# Designing a minibinder against an archaeal ASCH domain

The target was an ASCH domain-containing protein from a Candidatus Bathyarchaeota archaeon, possibly just one domain of it. The binder was a helical miniprotein of 93 residues.

Target sequence: MPLFMVKKEAFDSCRFGKRDVDLRAVKPQWKNSKVGDIATIQCGRNLLRKRITKVHRGSLARIFKDVNYKRIFPEASTVFEAVRATRELYPDADEFMAFELEDII

Starting binder: QLSEEERQARQLRILEFFDRNMQQLLRLGREAARDGQRGLARTAYRLKDMLQNAMENNGGDVAYAFEILARVEREIARLARRMRRARRRRRRR

Predicted starting complex, target first:
């Protein structure tokens, strides 16, 4: 079960449904996560649980072709702002995963 | 014609052009390294880093993006030619 640590703004966006995709550099702790897995979104002591409904993997260009960047970065005005935001989080990564998430009822 | 959807499609196409060229430069750099052509490999990786920086900082400037992509595509062609020549010279020894 992958754990996605996020800052407060991202957590709140997930809670209100504005952010329903999580973007990560490929790393061992989530590279084998798959459709159907339950992901935990965490900010401090606050948790949200979501089901993974789709997994994308590739360069940022490939991911943003298939996934609207506003689902990851609702505050971004252009895809290039989303690219820069991603690079600030992962300055050395060249391969990424995007996890589409839905609420668990 | 120039809807928000069309504007976003153009931005994604530009991002794809950057990505395609960066992937080609990485491929050429690995090939040059395998051939022992360290200078050519370094050139490929430097060009890839230049494209990545341009994409991240200026990709939204359409005129700049097409200008830098056109220049880098020419440099890729030159680099590929240099690699072929270096390979031929090595085989003759």
């Amino acid at each position: 079960m992958p754990l996605f640590m996020v800052k407060k703004e991202a957590f709140d966006s997930c809670r209100f449904g504005k952010r329903d995709v999580d973007l990560r550099a490929v790393k061992p702790q989530w590279k084998n996560s798959k459709v159907g897995d339950i992901a935990t979104i965490q900010c401090g002591r606050n948790l949200l649980r979501k089901r993974i409904t789709k997994v994308h993997r590739g360069s940022l260009a490939r991911i943003f072709k298939d996934v609207n960047y506003k689902r990851i970065f609702p505050e971004a005005s252009t895809v290039f702002e989303a690219v820069r935001a991603t690079r600030e989080l992962y300055p050395d990564a060249d391969e990424f995963m995007a996890f589409e998430l839905e609420d668990i009822i | 014609q120039l809807s928000e959807e069309e504007r976003q499609a153009r931005q994604l196409r530009i991002l794809e052009f950057f990505d395609r060229n960066m992937q080609q430069l990485l491929r050429l750099g690995r090939e040059a390294a395998r051939d022992g052509q360290r200078g050519l490999a370094r050139t490929a990786y430097r060009l890839k880093d230049m494209l990545q920086n341009a994409m991240e900082n200026n990709g939204g400037d359409v005129a700049y993006a097409f200008e830098i992509l056109a220049r880098v595509e020419r440099e890729i062609a030159r680099l590929a030619r240099r690699m072929r020549r270096a390979r031929r010279r090595r085989r003759r020894r």

The target's site combined a hydrophobic helical patch (A61, F64, V79, F80, V83) with charged neighbors such as K65 and R87, bordered by loops. The binder met it mainly through helix 1, with help from helix 2.

Every structure and binding outcome here was computed, and nothing was measured. Each candidate was built from, and compared with, the template: the best design up to that point.

## Candidate 1: G60I

With G60I, the binder was predicted to bind worse. G60, in a binder loop, had only grazed the target's F80, and isoleucine made no lasting target contact. Its branched side chain may have been awkward for the loop.

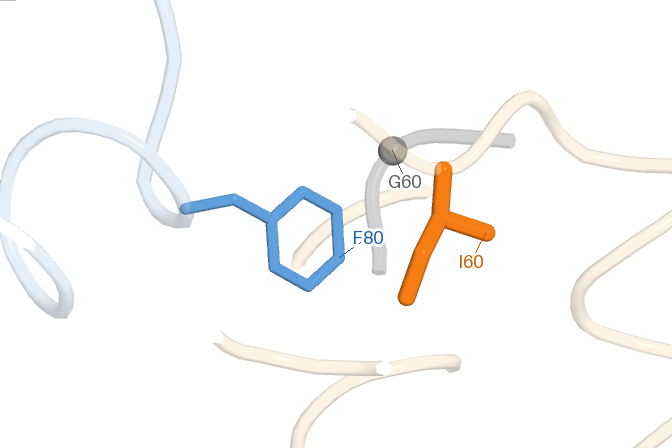
G60I near the target's F80, with the old side chain in gray, the new one in orange and target residues in blue. Throughout, dashed lines are the polar contacts of just the one model drawn; the text counts only contacts that most of the models share.

## Candidate 2: D19R

D19R brought a large predicted loss. On helix 1, D19 had hydrogen-bonded to the target's S59 and rested against A61. With arginine, the binder could not be placed reliably. A long, positive side chain was probably a poor substitute for a compact hydrogen-bond acceptor.

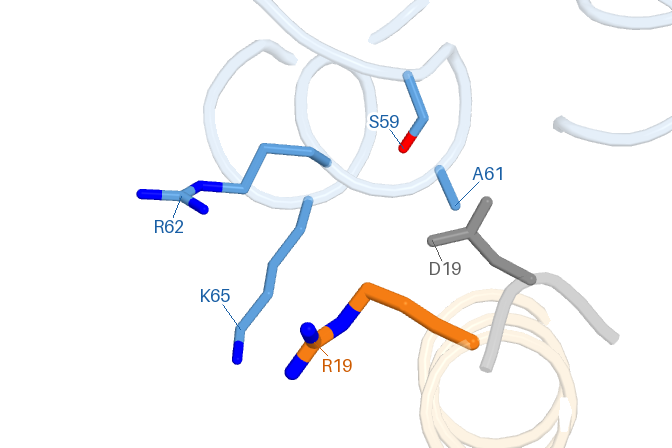
D19R beside the target's S59, A61, R62 and K65.

## Candidate 3: D19F, E56R, G60N

The combination of D19F, E56R and G60N scored far below the template, and its binding mode was uncertain. It removed the carboxylate facing the target's S59, reversed the helix 2 charge paired with the target's R87, and altered the loop near F80. Any of these could have contributed.

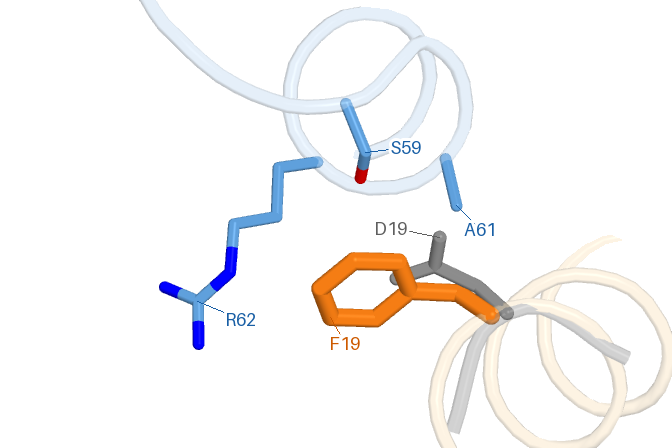
D19F laid onto the earlier design's pose, near the target's S59, A61 and R62.

## Candidate 4: G60F

Predicted binding was reduced by G60F. A phenyl ring might have stacked with the target's F80, which glycine had only brushed, but no dependable complex emerged. Like isoleucine, it may have been too bulky here.

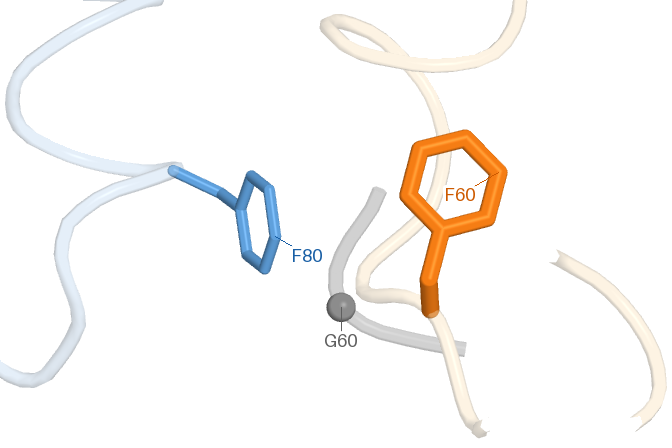
G60F and the target's F80.

## Candidate 5: Q8V, L12F, E16Q

Together, Q8V, L12F and E16Q were expected to make a much weaker binder. On helix 1, Q8 had skimmed the target's N68 and Y69, L12 had sat against F64 and V79, and E16 had formed a salt bridge with K65. The new placement was unreliable. Crowding and the lost charge were both plausible causes.

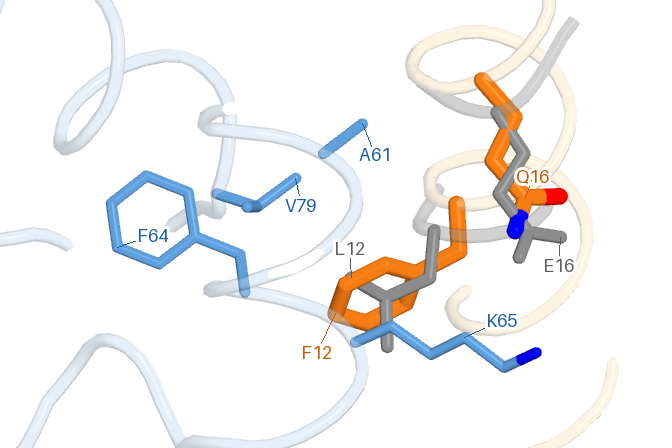
L12F and E16Q near the target's A61, F64, K65 and V79.

## Candidate 6: G60A

G60A gave a predicted gain and became the template. Alanine turned glycine's glancing contact into real packing against the target's F80. A methyl group apparently fitted where larger side chains had not, and it may also have stiffened the loop.

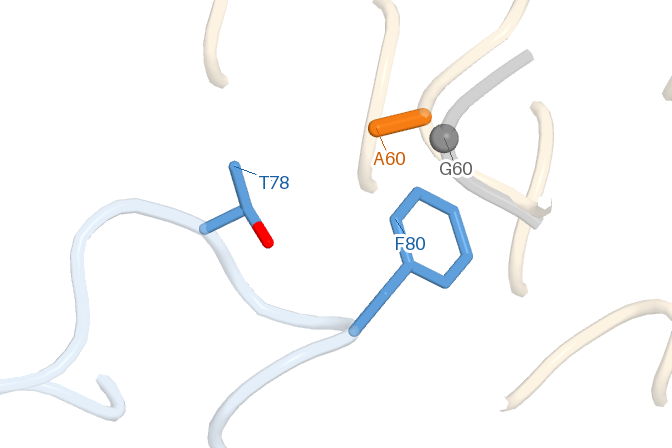
G60A beside the target's T78 and F80.

## Candidate 7: M55Q

The M55Q candidate scored below the template. On helix 2, glutamine kept methionine's contact with the target's F80 and added a hydrogen bond to R87, while the binder's L12 reached K65. However, the binder's E56 stopped packing against R87. The new bond may not have repaid the cost of putting an amide on a hydrophobic patch.

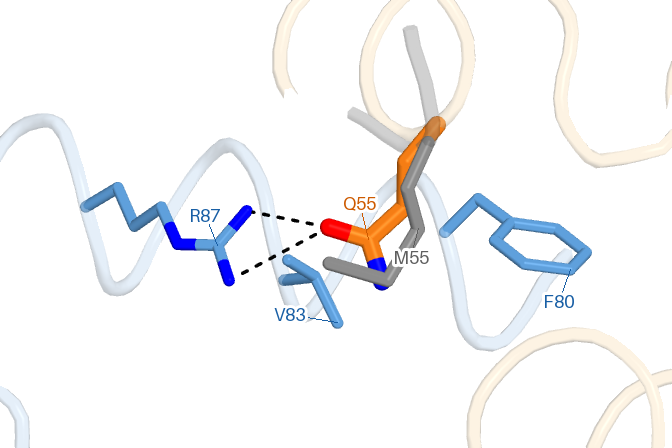
M55Q with the target's F80, V83 and R87.

## Candidate 8: L12M

L12M left predicted binding essentially unchanged, so leucine stayed. Methionine retained the contacts with the target's F64 and V79 and also touched K65, while the binder's Q8 hydrogen-bonded to Y69. Either flexible or branched aliphatic chemistry seemed acceptable here.

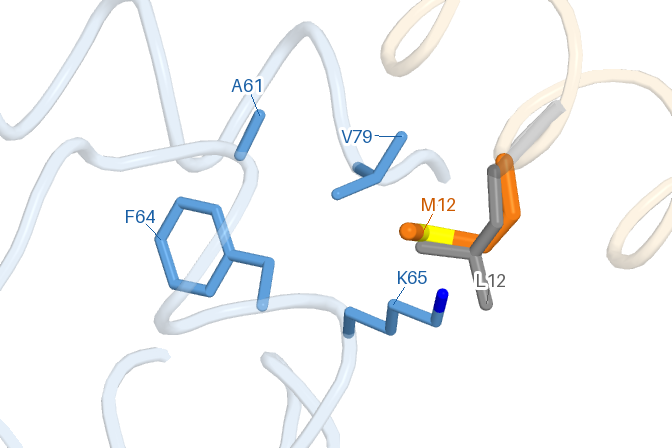
L12M among the target's A61, F64, K65 and V79.

## Candidate 9: G59L

Predicted binding fell sharply with G59L. This binder loop glycine had lain at the fringe of the target's F80, and leucine left the complex poorly defined. The loop may have needed glycine's backbone freedom, or simply lacked room.

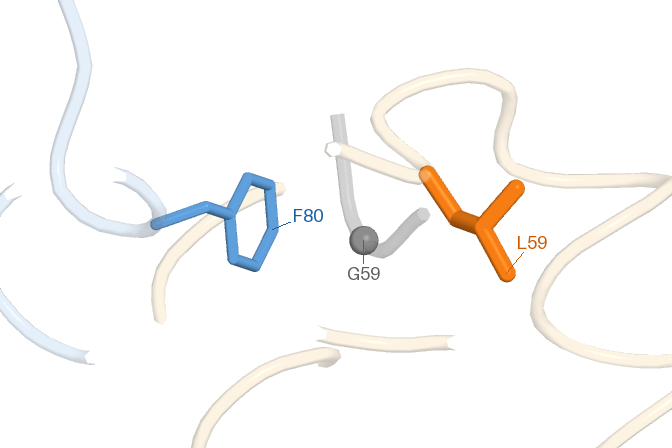
G59L near the target's F80.

## Candidate 10: Q8H

Q8H was predicted to bind better and was carried forward. Near the start of helix 1, glutamine had hardly reached the target's N68 and Y69, whereas histidine settled against Y69. Its flat ring probably offered the tyrosine a better packing surface.

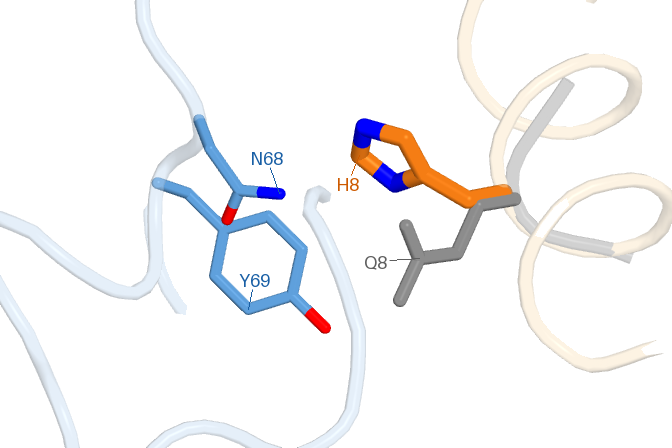
Q8H beside the target's N68 and Y69.

## Candidate 11: Q11E, E56K, N57D

Combining Q11E, E56K and N57D produced a large predicted loss. E11 stayed against the target's T78 and F80 and hydrogen-bonded to V79's backbone. K56 gave up the salt bridge to R87, though it touched that residue and R84, hydrogen-bonding to R84 through its own backbone. D57, like asparagine, remained peripheral.

The binder's K48 gained a salt bridge to the target's D94, but its L15 and A60 both left F80. Lysine beside arginines, or glutamate beside a hydrophobic patch, could have been costly.

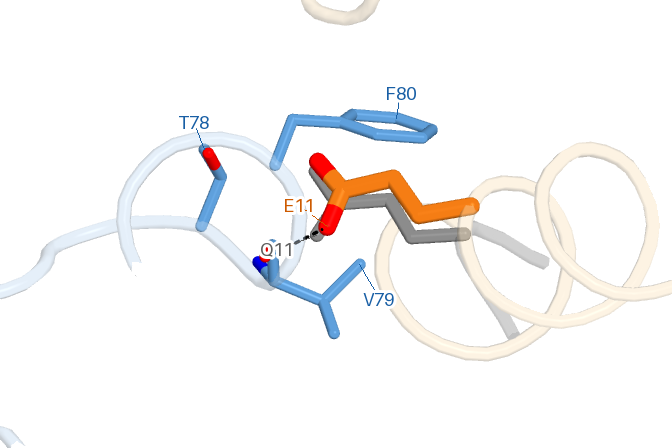
Q11E with the target's T78, V79 and F80.

## Candidate 12: D49R, Q52I, E56A

D49R, Q52I and E56A, all on helix 2, together improved predicted binding and formed the new template. Where aspartate had made no persistent contact, R49 formed a salt bridge with the target's D92. I52 and A56 lay against R87, as their predecessors had, although E56's salt bridge was gone.

The binder's L26 and K48 also engaged the target's D94, while L15 lost V79 and F80, and A60 lost F80. Complementing the acidic loop probably helped, but no replacement could be credited alone.

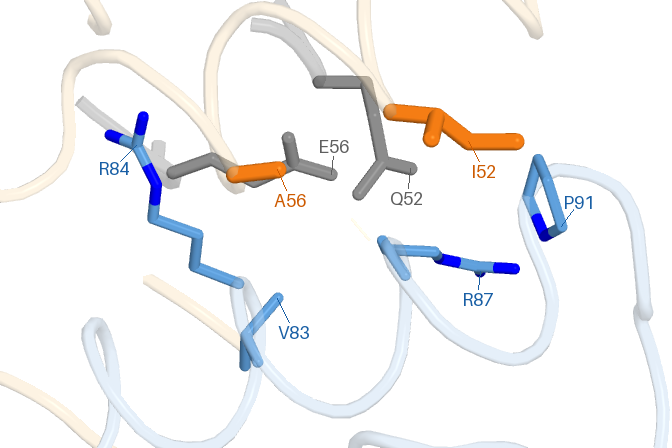
E56A and Q52I near the target's V83, R84, R87 and P91.

## Candidate 13: L12M, V62L, A70R

The candidate carrying L12M, V62L and A70R was expected to be a far weaker binder. M12 kept the target's K65 but lost F64. On helix 3, L62 pressed against F80, which valine had only skimmed, and position 70 still made no lasting contact.

The binder shifted, gaining contacts with the target's V83, D92 and D94 but losing the binder-to-target pairs H8–Y69, Q11–T78 and K48–D94. L12M had been neutral earlier, which cast some suspicion on the helix 3 changes.

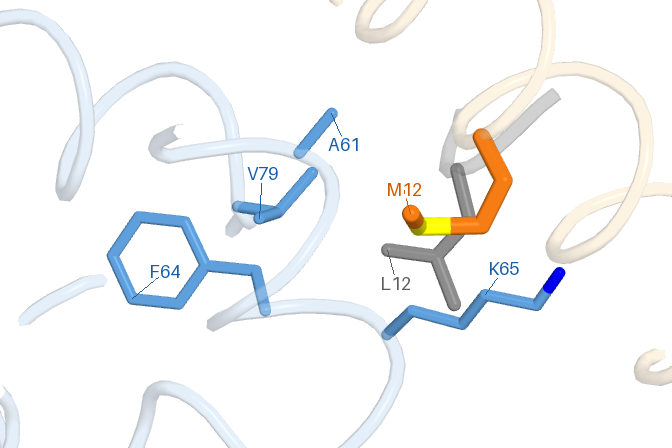
L12M near the target's A61, F64, K65 and V79.

## Candidate 14: M55Q

On the updated template, M55Q again reduced predicted binding. Glutamine hydrogen-bonded to the target's R87 and touched V83 in place of F80, and the binder's Q11 lost T78. Since the earlier version had kept F80 and still fared worse, side-chain polarity seemed the likelier common cause.

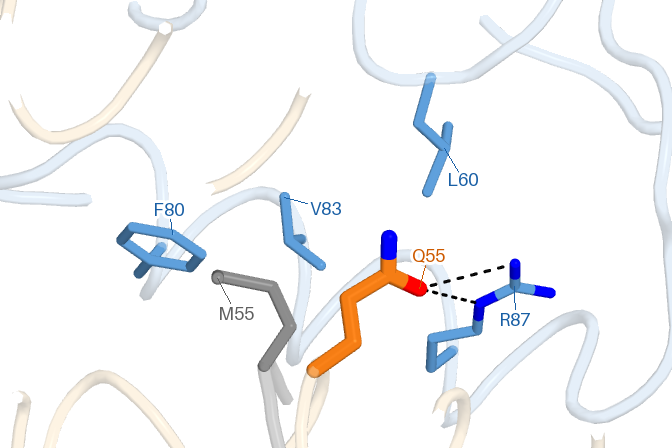
M55Q with the target's L60, F80, V83 and R87.

## Candidate 15: L26F

L26F scored far below the template. On helix 1, leucine had touched only the target's D94, whereas phenylalanine spread across R87, D92, A93 and D94. The binder's R30 replaced K48 as the salt-bridge partner of D94, and A56 moved from the target's R87 to R84. The broader contact did not explain the loss, though the ring may have disturbed helix 2's fit.

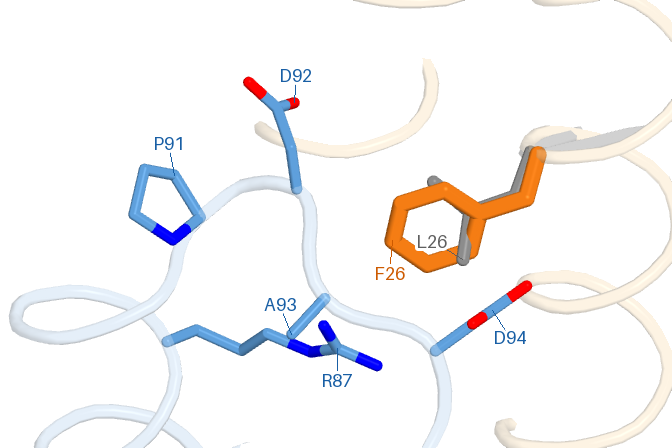
L26F, with the old binder laid onto the new pose, by the target's R87, P91, D92, A93 and D94.

## Candidate 16: I52Y

With I52Y, predicted binding stayed about level, and isoleucine was retained. Tyrosine kept the target's R87, reached P91 and hydrogen-bonded to Y90's backbone. The binder's N53 bonded to R87 and M55 reached V83, while L15 traded V83 for F80 and L12 lost F64. Gains along helix 2 may have been offset along helix 1.

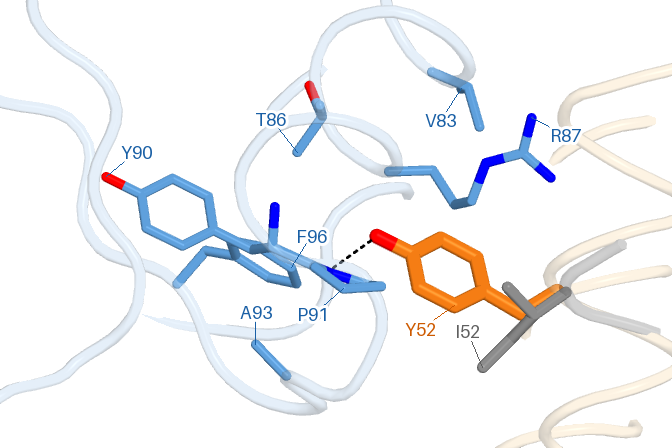
I52Y among the target's V83, T86, R87, Y90, P91, A93 and F96.

## Candidate 17: L12M, R13A, M55Q

The set L12M, R13A and M55Q was predicted to bind worse. M12 added the target's V79 to F64 and K65, and position 13 had no stable target contact before or after. Q55 again swapped F80 for V83 and bonded to R87. The binder's H8 reached V79, and Q11 bonded to the backbones of V79 and F80. The result resembled M55Q alone, making it the likeliest cause.

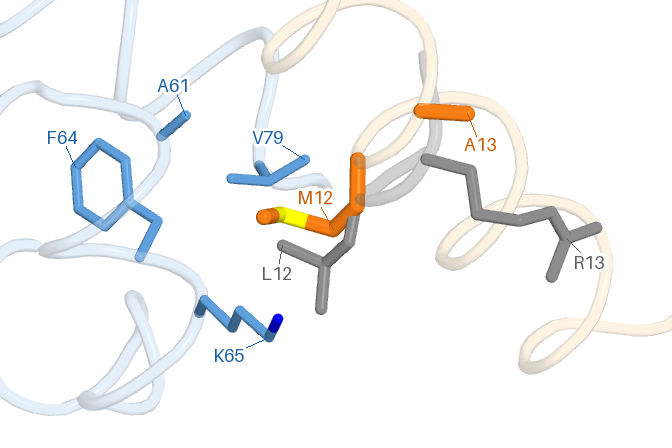
L12M and R13A near the target's A61, F64, K65 and V79.

## Candidate 18: D19I

D19I caused a steep predicted loss, with no trustworthy placement of the binder. Isoleucine could in principle cover the target's A61, but its side chain could not replace aspartate's hydrogen bond to S59. Together with the arginine result, this suggested that the small polar anchor mattered.

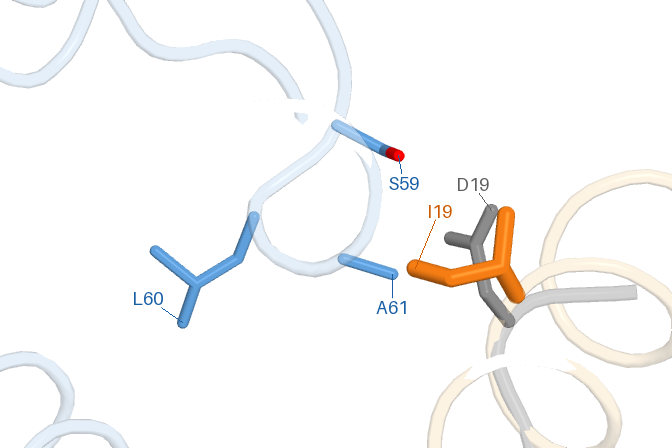
D19I laid onto the earlier design's pose, beside the target's S59, L60 and A61.

## The final design

Candidate 12 was the best overall, carrying Q8H, D49R, Q52I, E56A and G60A. It was predicted to bind far better than the starting design, with a confidently modelled interface.

Final binder: QLSEEERHARQLRILEFFDRNMQQLLRLGREAARDGQRGLARTAYRLKRMLINAMANNGADVAYAFEILARVEREIARLARRMRRARRRRRRR

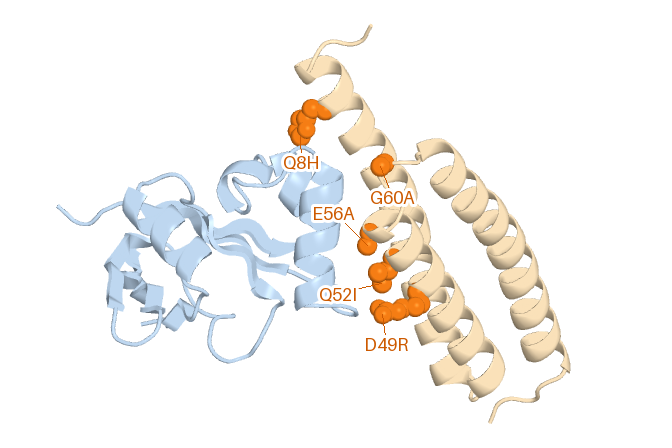
The final complex, with the target in pale blue, the binder in pale orange and side chains that differ from the start as orange spheres.

## What this target wants

The predictions favored a hydrophobic center with matched polar edges. On binder helix 1, aliphatic L12 and L15 covered the target's F64, with L15 also reaching A61 and V83, while Q11 and I14 lay against F80. Histidine at position 8 suited the target's Y69, and E16 paired with K65. Aspartate at position 19, bonded to the target's S59, survived no attempted replacement without a large predicted loss.

On helix 2, methionine was favored over glutamine at position 55, beside the target's F80. Isoleucine or tyrosine at 52, with alanine at 56, suited R87. The target's acidic D92 and D94 were met by the binder's basic R49 and K48, supported by Y45 and L26.

The predictions disfavored bulk at binder loop positions 59 and 60, where glycine and alanine respectively did best, and phenylalanine at 26. Positive charge at 56 appeared only in combinations that fared poorly, so it was suspect but never isolated. Extra contacts alone were no guarantee of a predicted gain.